# Antibody substitutions against a putative esterase

Target, a putative esterase or one domain of it (residues unprefixed): MSLWRTVPDIEQINARQKNTIGEVLDIRFEGFDDESLTASMVVDHRTHQPYGLLHGGASVVLAETVGSVASYLCIDPSKFYCVGLEINANHLRGVRSGRVTAVARAIHIGRTTHVWDIRLTSDEGKASCVSRLTMAVVPLGENPPAR

Starting antibody Fv (heavy chain H: and light chain L:, each numbered sequentially): VH: DVQLQESGPSLVKPSQTLSLTCSVTGDSVDDLALSWIRKFPGNRLEYMGYVLNNGTRIYNPSLKSRISITRDTSKNQYYLDLNSVTTEDTATYYCANKAGIYWGQGTLVTVSA VL: DIVLTQSPATLSVTPGNSVSLSCRASQSVKSDLHWYQQKSHESPRLLIKYASELVSGIPSRFSGSGSGTDFTLSINSVETEDFGMYFCQQTYSFPYTFGGGTKLEIK

This is the structural model for those sequences.
Amino acid sequence: MSLWRTVPDIEQINARQKNTIGEVLDIRFEGFDDESLTASMVVDHRTHQPYGLLHGGASVVLAETVGSVASYLCIDPSKFYCVGLEINANHLRGVRSGRVTAVARAIHIGRTTHVWDIRLTSDEGKASCVSRLTMAVVPLGENPPAR
Amino acid sequence: DVQLQESGPSLVKPSQTLSLTCSVTGDSVDDLALSWIRKFPGNRLEYMGYVLNNGTRIYNPSLKSRISITRDTSKNQYYLDLNSVTTEDTATYYCANKAGIYWGQGTLVTVSA
Amino acid sequence: DIVLTQSPATLSVTPGNSVSLSCRASQSVKSDLHWYQQKSHESPRLLIKYASELVSGIPSRFSGSGSGTDFTLSINSVETEDFGMYFCQQTYSFPYTFGGGTKLEIK
């Protein structure tokens, strides 16, 4: 059973990263299956904290990005939009270089809320971050944010 | 450290299916994106495809529908199937993680009648 | 497919001297260009990732530079253990591709 109301189009999703924080941090969507969405992010000076390790906040940007896109793919965009409500993260290991890969999986896809489990791993295959994202699903009958 | 090792037959007849296993051992990893890469006689390397952390499979178009890459996370094993082989598929086959940090030793597969 | 052209095909050097190996891409790969060493009867060994990031455990005499279409692997003070094949690889656009290689050999 596919989770997606709109089948992910990785090329189109990546094209929408232009002129966003996703482009700045080199976030790239890489694949999906019936239940999950995958993206990666560079680990270099753009995402480092002062001691040369991946900034925890940058990991959260990646998690929020993957989860937000995943939520959008689960709604009817002619009737709804979705916005981030809450995100939390536990940072398990430092990463100094390469890329981190995030896999988003749904915990709950409800009428008014979506909840995502997002797991980040390093190039070495080790867990770097565990995140949970809550998205609010909002009817389009209001003026949408200009964002 | 993570260790990768390829296993499977060293000789396959034309038109048959080449099947290889990559076994992952060593320190714990939470999930690996794993690739298959082959080196032809004459030192040409070809990236065959990979399986992502979520199980999504990405294949080189040059292999068309002949290739299948799968995994069994309970066994820490990854598999390559290449259908309808010809002598042009003779190569050394490697498994490697997608980032290229861990490589198996490679296994030479000869396709010959 | 993005074609990577490596030059020279063979580079002969006396140990202790420095060398540079070239990789040119048929279109921009930004910084998604990696360098591997492969010695006879061994698996490829990642030396440099993302054009210039030295991999942990690789001697500091190796360095990488470049972006876009033109990339260089430099080896300062070549040692006898450095002889072998060197390949560049791009991971910007699938299918990922490798260059044809440069053979580094003794004098």

All structures and binding effects here come from computation rather than experiment.

## Heavy- and light-chain loops

Q: Does H:T56K/L:Y50H strengthen the starting design's predicted hold on the target?

A: No, predicted binding gets much weaker. In the parent, H:T56 in CDR-H2 hydrogen-bonds to the backbone of target F32, while L:Y50 in CDR-L2 lies against G98 and R99. The variant cannot be placed reliably, so its contacts are unknown and neither substitution can be singled out.

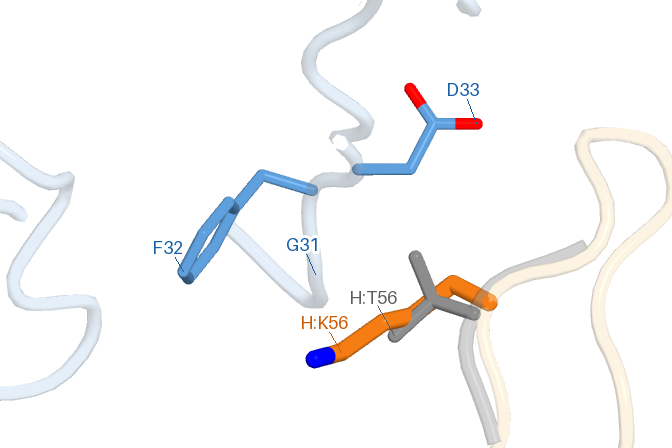
H:T56K near target G31, F32 and D33, overlaid on the parent's pose, with the old side chain gray, the new orange and target residues blue. These views use one predicted model apiece and draw its polar contacts as dashes; the description keeps to bonds found in a majority of the models.

Q: Is modelled binding increased, decreased or unchanged by H:D27P/H:T56I?

A: Greatly decreased. H:D27 in CDR-H1 only grazes target K126, but proline may constrain that loop, and isoleucine lacks the hydroxyl that H:T56 offers F32. No dependable model of the complex emerges to check either idea.

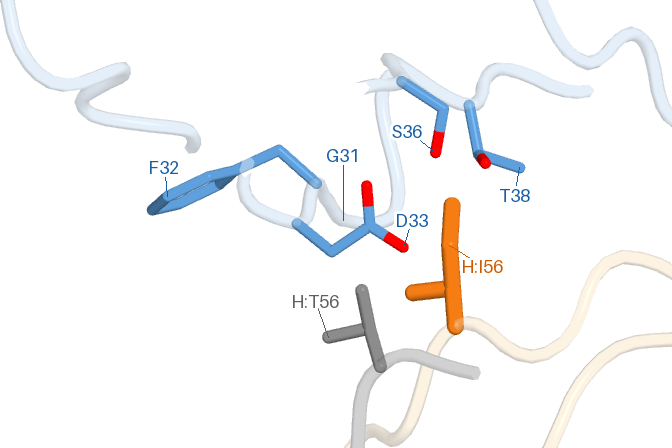
H:T56I with target G31, F32, D33, S36 and T38.

Q: Indicate whether H:L32F/H:A99P raises, lowers or preserves predicted binding.

A: It lowers it sharply. In the parent, H:L32 in CDR-H1 brushes target E124 and G125, and H:A99 in CDR-H3 rests on D123. A larger ring or a stiffer backbone may fit this target loop poorly, though the variant's placement is too uncertain to tell.

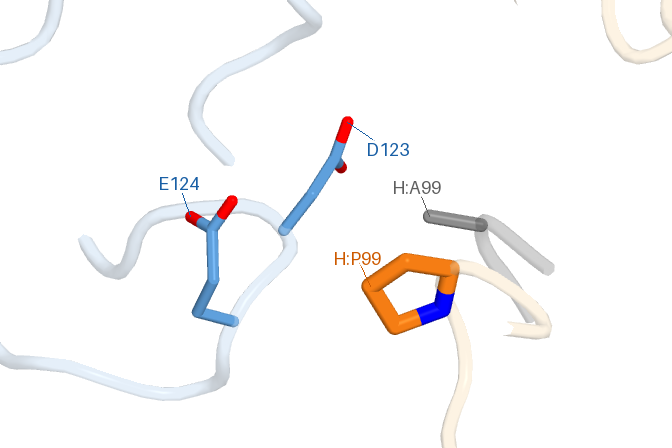
H:A99P with target D123 and E124.

Q: Would you expect H:T56V/H:I101D to destabilise the complex?

A: Yes, it is predicted to be far less stable, with no trustworthy binding arrangement. Valine keeps threonine's shape but lacks its hydroxyl. H:I101 in CDR-H3 sits against target D123 and E124, which could repel an aspartate.

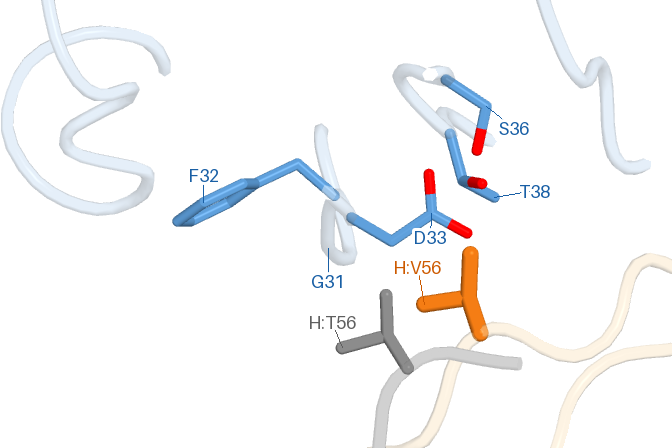
H:T56V with target G31, F32, D33, S36 and T38.

Q: How does H:N97Y/L:D32N look for binding?

A: Very poor: predicted binding deteriorates greatly, and the new contacts cannot be read. The parent's H:N97 in CDR-H3 hydrogen-bonds to the backbone of target D123, where tyrosine may be too bulky. L:D32 in CDR-L1 forms a salt bridge with R28, which neutral asparagine cannot do.

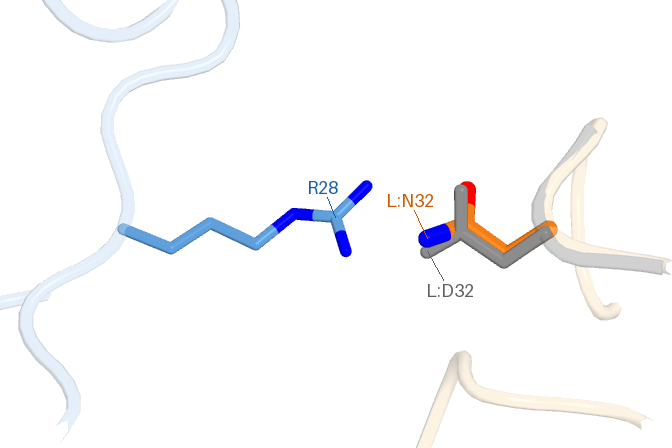
L:D32N near target R28, overlaid on the parent's pose.

Q: Does H:D31Y/H:A99H strengthen binding in the model?

A: No, modelled binding gets weaker. H:Y31 in CDR-H1 covers target T121, G125 and A127, where aspartate only skimmed G125. H:H99 keeps the packing on D123 and adds a hydrogen bond, while L:K49 gains a salt bridge there. However, H:D30 loses its salt bridge to R93, which may outweigh these gains.

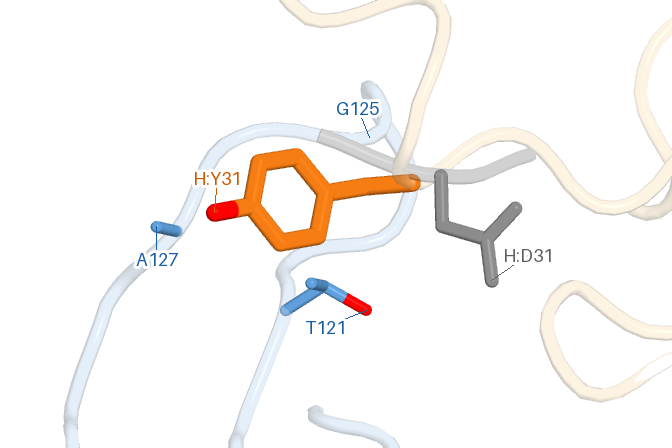
H:D31Y with target T121, G125 and A127.

## CDR-H2, the light chain and the target's strands

Q: Classify the predicted effect of H:L52G/L:Y92R on binding as increased, decreased or unchanged.

A: Increased, and this variant becomes the parent. Glycine gives up the packing of H:L52 on target T38 and makes no lasting contact. In CDR-L3, a tyrosine with no consistent partner becomes an arginine near the similarly charged R28. These contacts do not explain the gain, and neither substitution can be credited alone.

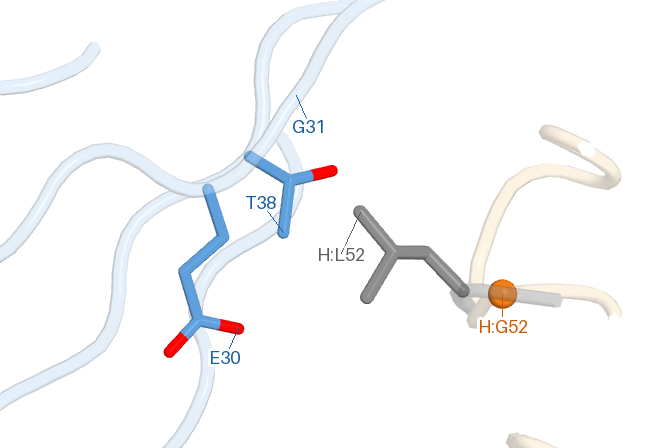
H:L52G with target E30, G31 and T38.

Q: Does H:D27Y/L:K49L raise, lower or preserve computed binding?

A: It lowers it. H:Y27 loses aspartate's faint contact with target K126. The framework residue L:K49 hydrogen-bonds to S97, whereas leucine cannot and merely grazes D123. H:T56 also loses its bond to F32, and a new bond from the L:T91 backbone to R28 apparently does not compensate.

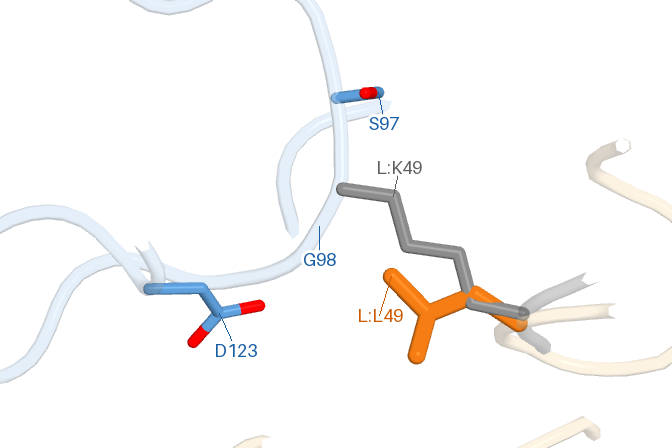
L:K49L with target S97, G98 and D123.

Q: Would you expect H:N53D/L:T91S to destabilise the complex?

A: Yes, it is likely destabilised. Both positions progress from glancing contacts to hydrogen bonds: H:D53 in CDR-H2 to target T121, and the L:S91 backbone in CDR-L3 to R28. But H:D30–G125 and H:N54–T38 bonds disappear, and H:T56 switches from F32 to S36. The local gains seem to cost contacts elsewhere.

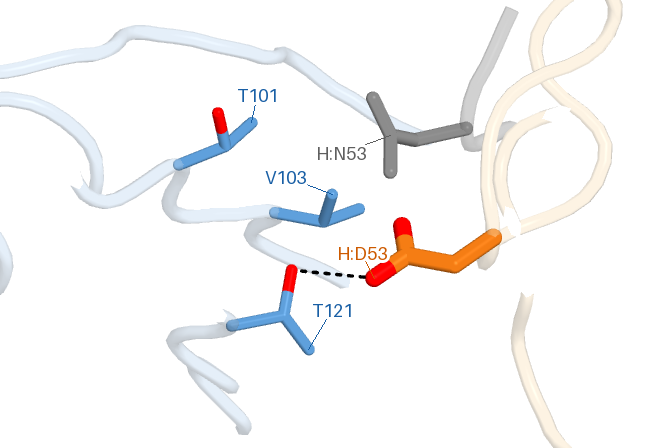
H:N53D with target T101, V103 and T121.

## Around target D123–A127 and R28

Q: How does H:D30S/H:N97L look for binding?

A: Very poor; modelled binding falls steeply. H:D30 hydrogen-bonds to the backbones of target G125 and A127, while serine holds no contact. H:L97 cannot replace asparagine's bond to D123 and only brushes E124. H:D31 and H:Y102 lose their bonds to this loop too, suggesting an interdependent network.

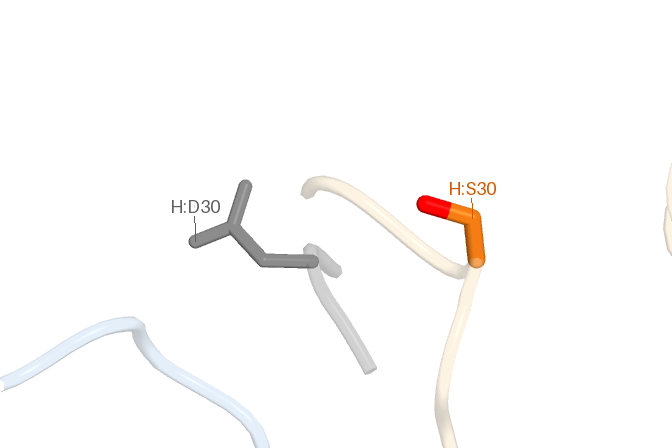
H:D30S, with the parent overlaid on the new pose and no target residue close enough to draw.

Q: Does H:D31N/H:I101A strengthen the predicted hold on the target?

A: No, predicted binding gets weaker. H:N31 loses the backbone bond to target G125, and alanine seems too short to reach D123 and E124 as isoleucine does. H:D30 also loses its bonds to G125 and A127. New contacts, including an L:K30–D26 salt bridge, apparently fall short.

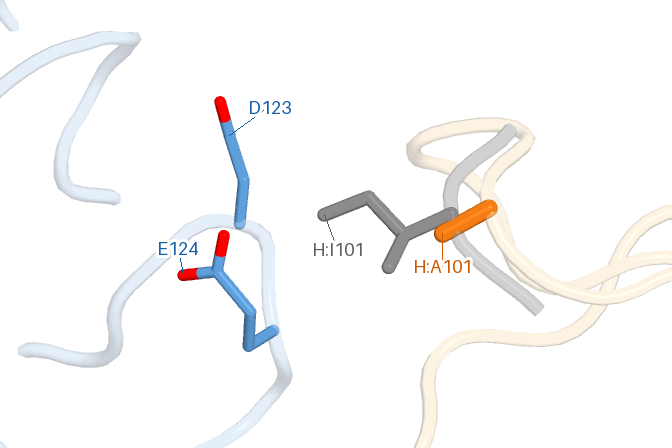
H:I101A with target D123 and E124.

Q: Is computed binding increased, decreased or unchanged by H:I101K/L:R92K?

A: Greatly decreased, with no reliable placement on the target. Lysine might seem suited to acidic D123 and E124, but it replaces isoleucine's branched, nonpolar packing surface. L:K92 retains the positive charge that the parent carries near R28. Either substitution could be responsible.

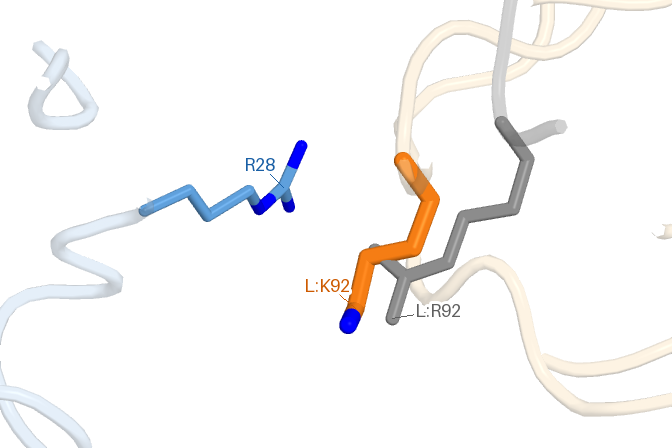
L:R92K with target R28.

Q: Indicate whether H:Y102G/L:R92S raises, lowers or preserves predicted binding.

A: It lowers it. Glycine removes the CDR-H3 tyrosine's packing on target E124 and its hydrogen bond to that backbone. H:N97 and H:I101 lose contacts with D123 as well, so the tyrosine may support its neighbours. L:S92 removes one positive charge near R28, but L:K30 now brings another close.

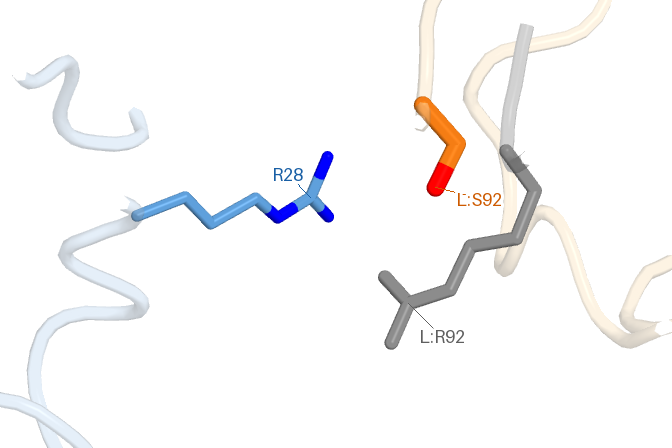
L:R92S with target R28.

## Around target F32 and R28

Q: Would you expect H:T56S/L:Y50V to destabilise the complex?

A: No, predicted stability stays about the same, and the parent is retained. H:S56 lies against target F32 instead of bonding to its backbone. L:V50 gives up tyrosine's packing on G98 and R99, while the L:T91 backbone gains a bond to R28. The lost contacts may be dispensable, or the changes may offset each other.

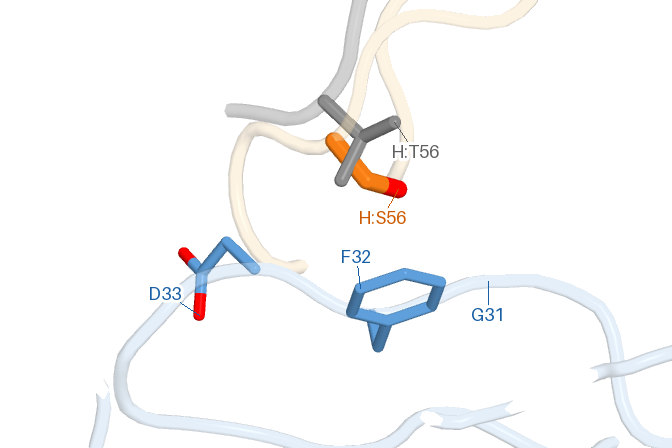
H:T56S with target G31, F32 and D33.

Q: How does H:I101P/L:D32S look for binding?

A: Very poor: computed binding drops heavily, and the complex cannot be modelled with confidence. Proline may reshape CDR-H3 where isoleucine meets target D123 and E124. Serine, like asparagine earlier, cannot supply the negative charge for the R28 salt bridge.

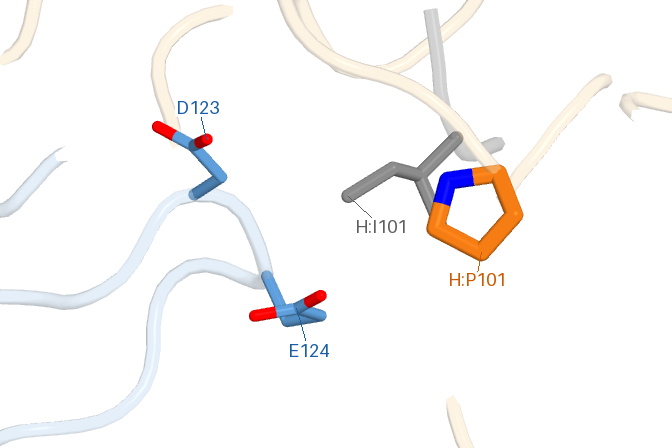
H:I101P with target D123 and E124.

Q: Does H:N54R/H:T56P strengthen binding in the model?

A: Yes, modelled binding strengthens, and both substitutions are kept. H:N54 hydrogen-bonds to target S36 and T38; arginine instead bonds through its backbone to R105, despite lying near positive R119. H:P56 trades threonine's hydrogen bond for packing on F32. Proline may steady CDR-H2, but this step cannot separate the two effects.

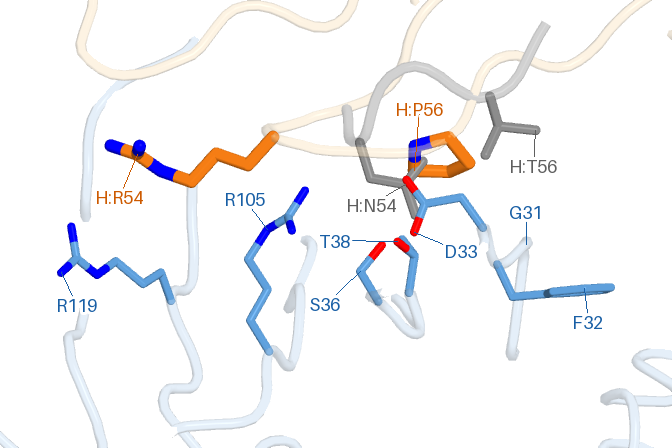
H:N54R/H:T56P with target G31, F32, D33, S36, T38, R105 and R119.

## What the target wants

The best design carries H:L52G/H:N54R/H:T56P/L:Y92R. It is predicted to bind far better than the start, with moderate confidence in the modelled interface.

Final sequence: VH: DVQLQESGPSLVKPSQTLSLTCSVTGDSVDDLALSWIRKFPGNRLEYMGYVGNRGPRIYNPSLKSRISITRDTSKNQYYLDLNSVTTEDTATYYCANKAGIYWGQGTLVTVSA VL: DIVLTQSPATLSVTPGNSVSLSCRASQSVKSDLHWYQQKSHESPRLLIKYASELVSGIPSRFSGSGSGTDFTLSINSVETEDFGMYFCQQTRSFPYTFGGGTKLEIK

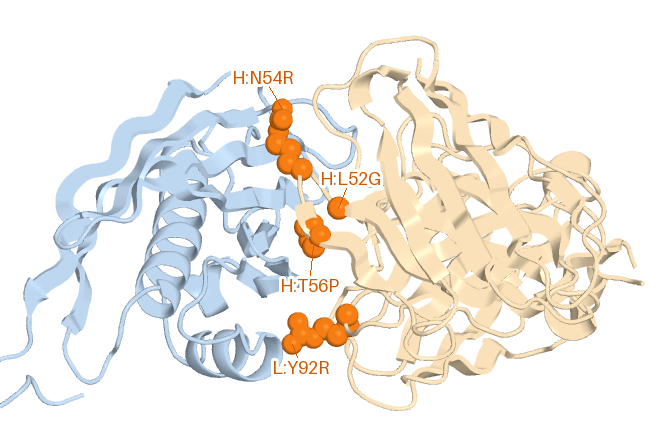
The final complex, with the target pale blue, the binder pale orange and side chains that differ from the start as orange spheres.

Every step pairs two substitutions, so preferences at single positions are inferences. The predictions favor preserving the hold on the target's D123–A127 loop. That means aspartate at H:30, which also pairs with R93, and at H:31, a hydrogen-bonding asparagine at H:97, small H:A99, nonpolar H:I101 and aromatic H:Y102. Every variant altering these positions fares worse.

They also favor keeping opposite charges paired, L:D32 with R28 and H:K98 with E30, though the latter is never varied. L:K49 supplies a hydrogen bond to S97.

CDR-H2 has more room for change. The predictions favor glycine at H:52 together with L:R92, and arginine at H:54 together with a compact proline against F32 at H:56. Serine also appears tolerated at H:56, whereas lysine, isoleucine and valine occur only in much poorer variants.

Avoid charging, shortening or rigidifying H:101, neutralising L:32, or adding contacts at the expense of those made by H:D30.